The starting design is an 83-residue minibinder that lays its second and third helices against a cadherin-like beta sandwich domain-containing protein from Bacteroidota. All structures here are models, and every verdict on binding is a prediction from the modelled interface, not a measurement.

Target: MYKIKSRLIMGGLLIATLSCSVSGCKKDQPNEQPEQTRSSQKDILTFEFFKADNSNLTADYNTLQTGNTIAATLPSGTNLSALKAAFTVSKNAVVLVNGQLQTSQVSVNNFTQPVIYTVKAEDGSTKNYTVTITTR

Starting design: SKEEILELLEEFQRHSKDYSENVSQSVNRIKEIIKKEDLDEENVRQAVRLLTRFLINYYKEKDEKKYKKEIEILEKILEVLDQ

Computed backbone of the complex, before any changes:
Amino acid sequence: MYKIKSRLIMGGLLIATLSCSVSGCKKDQPNEQPEQTRSSQKDILTFEFFKADNSNLTADYNTLQTGNTIAATLPSGTNLSALKAAFTVSKNAVVLVNGQLQTSQVSVNNFTQPVIYTVKAEDGSTKNYTVTITTR
Amino acid sequence: SKEEILELLEEFQRHSKDYSENVSQSVNRIKEIIKKEDLDEENVRQAVRLLTRFLINYYKEKDEKKYKKEIEILEKILEVLDQ
């Protein structure tokens, strides 16, 4: 099995070996397995606001996910300017808000306006979720 | 075992005396996650565990004795996940 991905490993560097139709261009190569396949999974699986993380909350709140939109309604009068969200994401994916790495239950964001959560998969691809919190 | 979890969720829904927005959102999310075939199994297990614990805590804080049946069903889901 031979997957030819990776950057230009083709990096033309092996171009000279191309003209060498001998095929066996592996003599000095380390034992290269086909590169580990990097996952493109970039999902937010869960997203919550816990009162244990947020002293201004009197209850825990789940959210509704529709496509790439995550929404919740919190009680009227709740201060949305500095909330810590709890989330789980695809294995090995990372989460960014305004380019800053997010840690579940630790990172604080201002939800008075919609917040874009960018999930970045192992393969570098990204997906944006729009998190909109309202009060009622 | 995904089928076991779905059956337990349906049992939970039939017996639930309080099906608030937080509850229905959690249940629906569990069902969506379990039915997606492209997700990593351990990620699914952890997400479902988290959502199930959210529901258990929700009912315990409201009234553990009143919602004993709901809590018992949700704890069975945790047992299935931990196998």

From helix 2, Asn22 and Ser26 hydrogen-bond to the target's loop around Asn62, Gln25 rests on target Thr63 and Leu64, and Arg29 bonds to the backbone of target Ile44 and Leu45. Binder Ile33, Leu39 and Ala47 gather around that leucine. From helix 3, Leu51 meets target Thr46, Phe54 covers target Phe50 and Asp60 through Asn62, and Glu61 pairs with target Lys51. Each round changes the parent, the best design so far.

The first round, F54K, scores far below the parent. The helix 3 phenylalanine lay against target Phe50 and Tyr61, and with lysine there the model finds no reliable placement for the binder. A flexible, charged chain is probably a poor substitute for a ring on this partly aromatic surface.

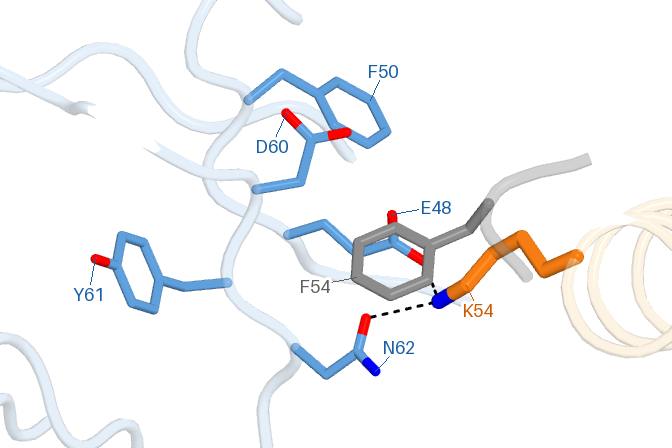
F54K near target Phe50, Tyr61 and Asn62, with the old side chain gray, the new one orange and target residues blue. Only one of the repeated predictions is pictured each time, with dashes for its possible hydrogen bonds; the description keeps to bonds found in a majority of the models.

L39V+D40E, in the loop between helices 2 and 3, scores below the parent. Val39 still touches target Leu45, and the longer Glu40 now leans on target Lys91. However, binder Asp38 ends up near target Asp43. Repulsion between those acids, or the smaller side chain at 39, may account for the loss.

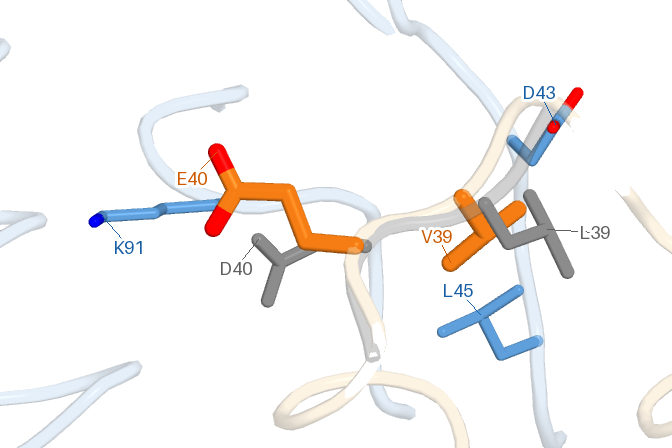
L39V+D40E beside target Asp43, Leu45 and Lys91, with the old binder laid onto the new pose.

With E61L, the design scores below the parent. Leucine gives up the helix 3 salt bridge to target Lys51 and only grazes target Thr58 and Ala59. A new bridge from binder Asp40 to target Lys91 apparently does not compensate, suggesting that the acid at 61 is useful.

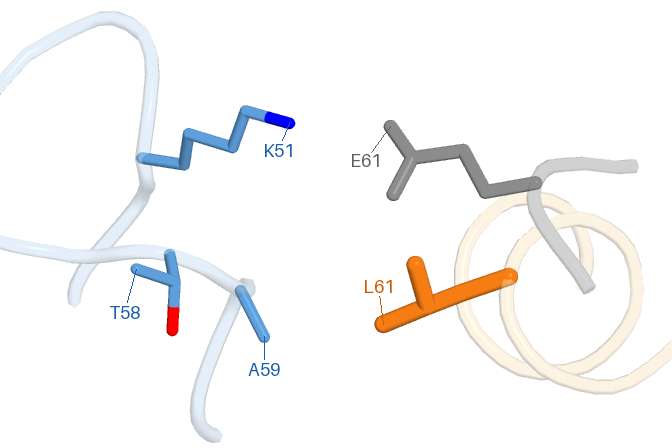
E61L with target Lys51, Thr58 and Ala59.

Q25N+R29E, both in helix 2, scores far below the parent, and no convincing pose emerges. Asparagine has less reach toward target Thr63 and Leu64, while glutamate cannot donate the hydrogen bonds that arginine made to the target backbone. Either change could be responsible.

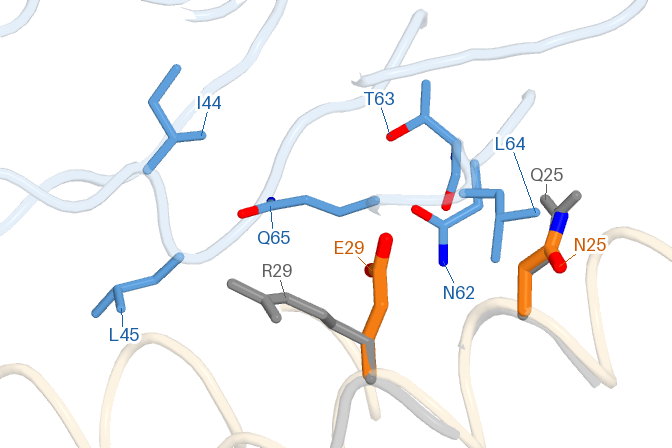
Q25N+R29E laid onto the parent's pose, near target Ile44, Leu45, Thr63 and Leu64.

Next comes R29L+L51H, which scores far below the parent. Its placement is too uncertain to read contacts from. Leucine cannot replace Arg29's bonds to the backbone of target Ile44 and Leu45, and histidine puts a polar ring where Leu51 met target Thr46. The round does not separate these effects.

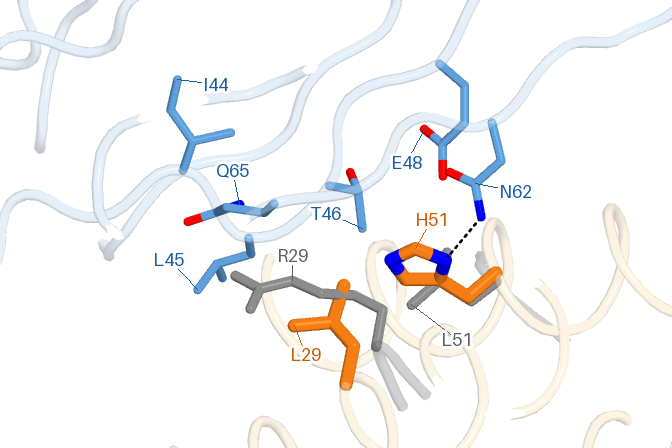
R29L+L51H around target Ile44, Leu45 and Thr46.

N22D+I33V+L39I+F54M scores far below the parent. The pose shifts: Met54 reaches target Glu48 and keeps Phe50 but misses Tyr61, while Asp22 loses the bond to the backbone of target Asp60. Val33 stays on target Leu45, but Ile39 leaves it, and Arg29 lets go of target Ile44. The damage may be spread over several of these sites.

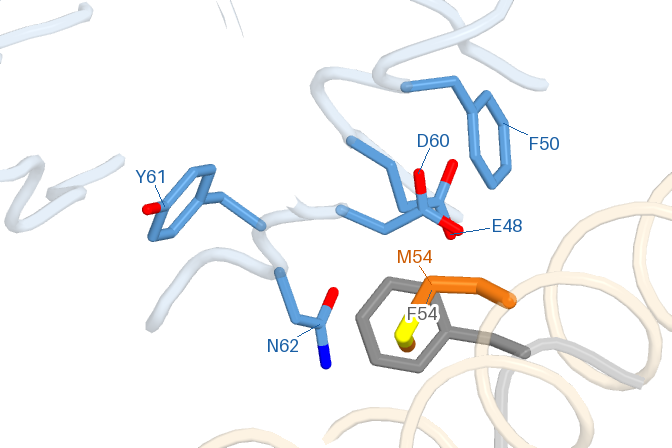
F54M among target Glu48, Phe50, Tyr61 and Asn62.

For Q25M+L51H, the design scores far below the parent. Locally it looks richer: Met25 adds packing against target Asn62, and His51 keeps target Thr46 while bonding to Glu48 and the Leu45 backbone. Elsewhere, binder Asp38 and Leu39 lose their contacts, and binder Glu37 approaches the like-charged target Asp43. New hydrogen bonds need not pay for disturbing the rest of an interface.

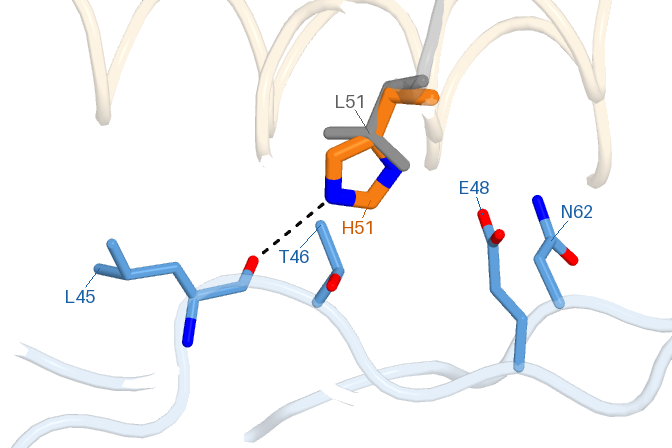
L51H beside target Leu45, Thr46 and Glu48.

A47L alone scores far below the parent and leaves the model without a dependable pose. Ala47 in helix 3 sits directly against target Leu45. The likely reason is space: a methyl group fits, whereas a branched side chain would hold the helix away.

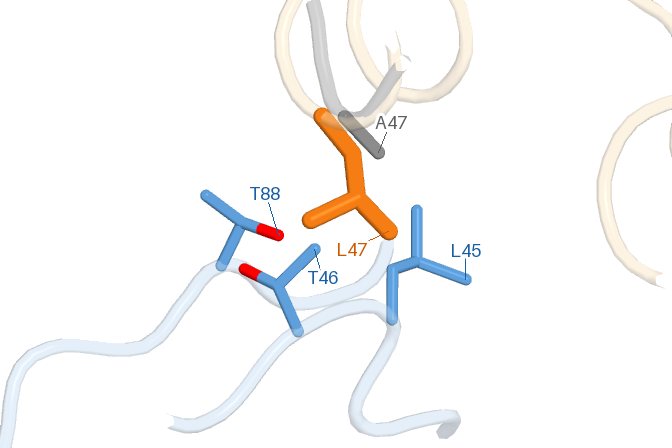
A47L laid onto the parent's pose, near target Leu45, Thr46 and Thr88.

E37F scores far above the parent. The loop glutamate had no lasting contact, whereas phenylalanine packs against target Asp43 and Leu45. It seems to take over from binder Leu39, which leaves Leu45, while binder Asn43 gains a bond to the backbone of target Val89. Covering a hydrophobic side chain and removing an acid near target Asp43 plausibly both help. This design becomes the parent.

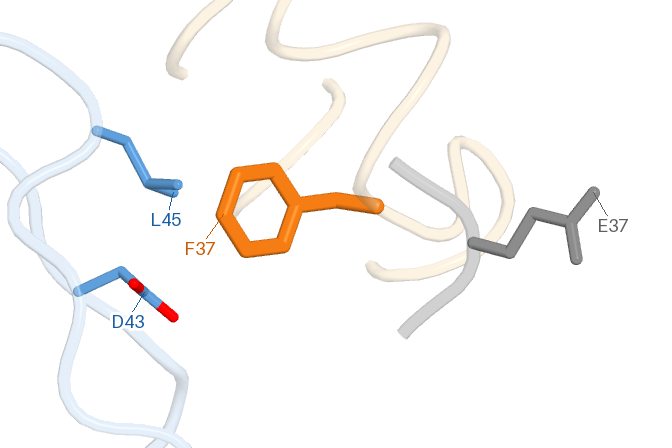
E37F against target Asp43 and Leu45, with the old binder laid onto the new pose.

E21R+N22D+E41K+E61K scores far below the new parent. Two charge reversals break salt bridges, from binder Glu21 to target Arg136 and from binder Glu61 to target Lys51. Asp22 bonds to target Asn62 through its backbone, Lys41 finds no partner, and binder Phe54 slips off target Glu48 and Phe50. The lost bridges are plausible causes, though neither is tested alone here.

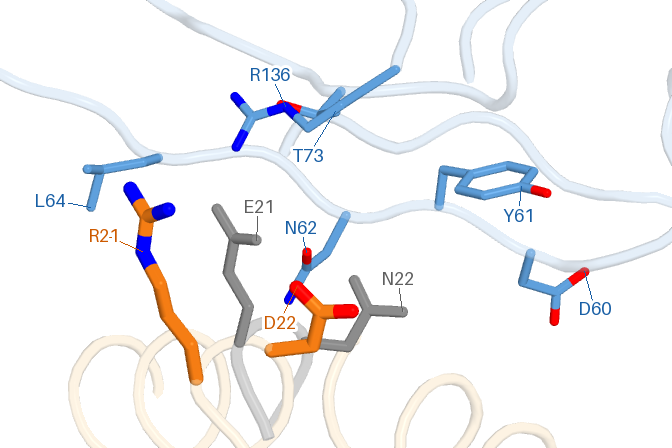
E21R+N22D near target Asp60, Tyr61, Asn62 and Arg136.

The single change A47K scores far below the parent. Lysine forms a salt bridge with target Glu48 and hydrogen bonds around target Asn62, but in a different pose, without alanine's contact to target Leu45. Together with A47L, this suggests that the original arrangement has no room for a large side chain here, charged or not.

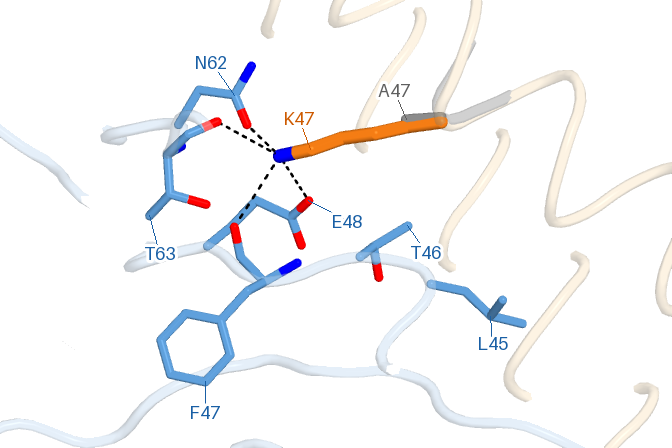
A47K among target Leu45, Thr46, Glu48 and Asn62, with the old binder laid onto the new pose.

K36N+L51N scores below the parent. Position 36, at the end of helix 2, stays clear of the target either way. Asn51 trades packing on target Thr46 for a hydrogen bond to Asn62, and binder Phe54 loses target Glu48. Like the histidine variants, this hints that position 51 prefers a nonpolar side chain, although it is never changed alone.

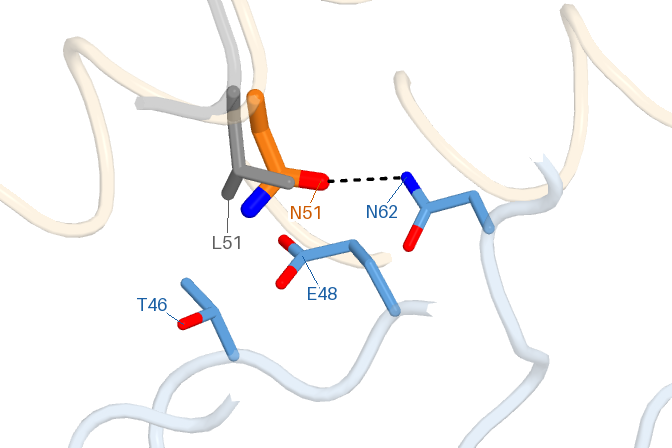
L51N with target Thr46, Glu48 and Asn62.

N22Q+Q25L scores above the parent. In that parent, Asn22 only brushes the target loop; the longer glutamine lies against target Tyr61 and bonds to the Asn62 backbone. Leu25 keeps target Thr63 and Leu64 and adds Asn62. Helix 2 appears to fit more snugly, though the credit cannot be divided. Both changes are carried forward.

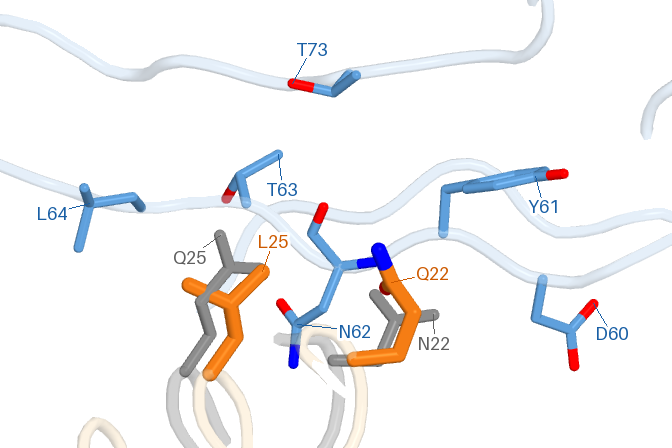
N22Q+Q25L along target Tyr61, Asn62, Thr63 and Leu64.

With L25Q+L50Y+F54L+E61R, the design scores below the parent. Tyr50 reaches beyond leucine's contact with target Glu48 to target Phe50, Thr88 and Gln105. Meanwhile, Gln25 retains only target Leu64, Leu54 misses target Tyr61, Arg61 gives up the bridge to target Lys51, and binder Gln22 loses its hold. The added surface apparently cannot offset those losses.

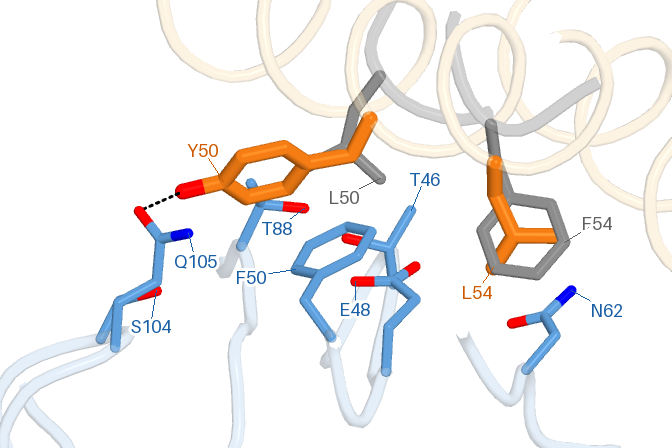
L50Y+F54L near target Glu48, Phe50, Thr88 and Gln105.

S16A+Y58G scores about level with the parent, which stays in place. Neither position, in helices 1 and 3 respectively, holds a steady contact before or after, consistent with the flat result. Glycine tends to destabilize helices, a cost that an interface prediction may miss.

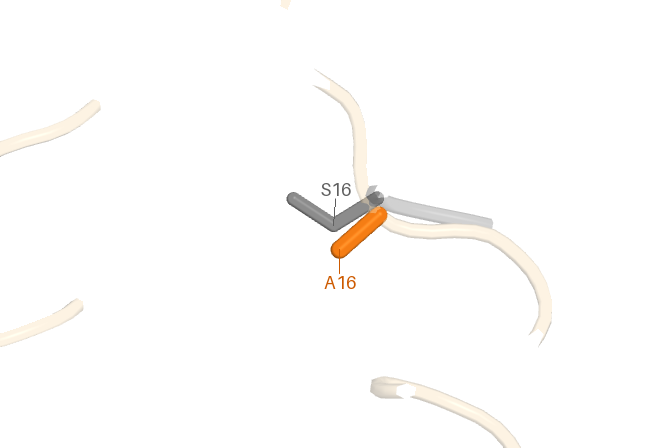
S16A, with no target residue close enough to be drawn.

L8I+Q46E+L50V+E61D scores above the parent and replaces it. Positions 8 in helix 1 and 46 in helix 3 remain off the interface. Val50 only skims the target where leucine packed against Glu48. Asp61 preserves the bridge to target Lys51 and, like glutamate, sits near target Asp60. These contacts offer no clear explanation for the gain.

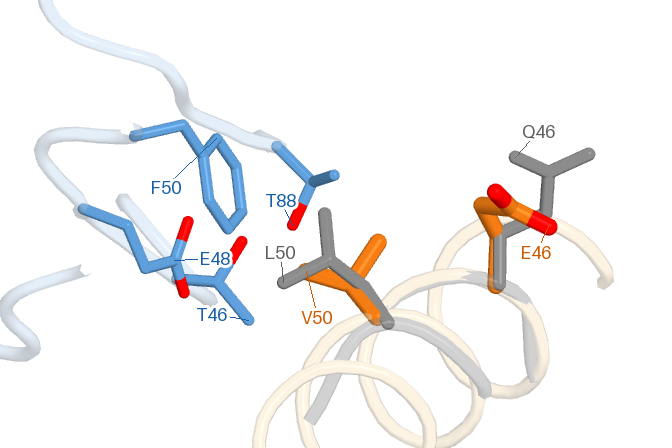
Q46E+L50V near target Thr46, Glu48, Phe50 and Thr88.

This last design is the best overall. It carries L8I+N22Q+Q25L+E37F+Q46E+L50V+E61D, has a confidently predicted interface and scores far above the start.

Final design: SKEEILEILEEFQRHSKDYSEQVSLSVNRIKEIIKKFDLDEENVREAVRVLTRFLINYYKDKDEKKYKKEIEILEKILEVLDQ

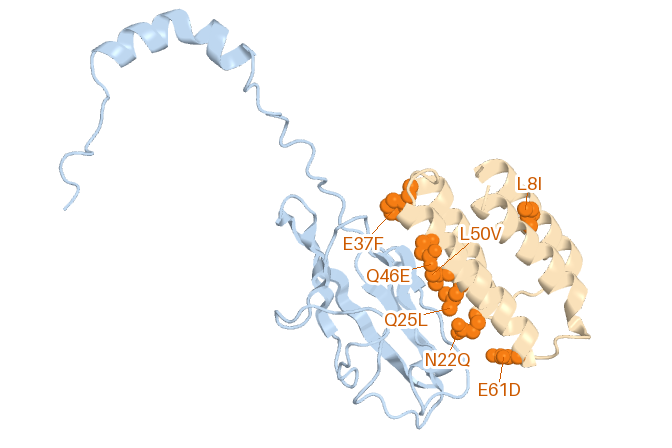
The final complex, with the target pale blue, the binder pale orange and side chains that differ from the start as orange spheres.

The predictions favor a binder that encloses target Leu45 with nonpolar side chains: an aromatic ring at binder position 37, isoleucine at 33 and a small alanine at 47. On helix 3, they favor Leu51 against target Thr46 and Phe54 across target Phe50 and Tyr61. On helix 2, Gln22 and Leu25 together suit the target stretch from Tyr61 to Leu64, with Ser26 bonding to target Asn62 and Arg29 to the backbone of target Ile44 and Leu45. Acids at binder 21 and 61 complement target Arg136 and Lys51.

The predictions argue against bulk at binder 47, lysine at 54 and loss of the acid at 61. Less directly, since these changes came in combinations, they disfavor replacing Arg29, making position 51 polar and bringing acids close to target Asp43. Extra hydrogen bonds or salt bridges are not expected to help when they cost the existing packing or pose.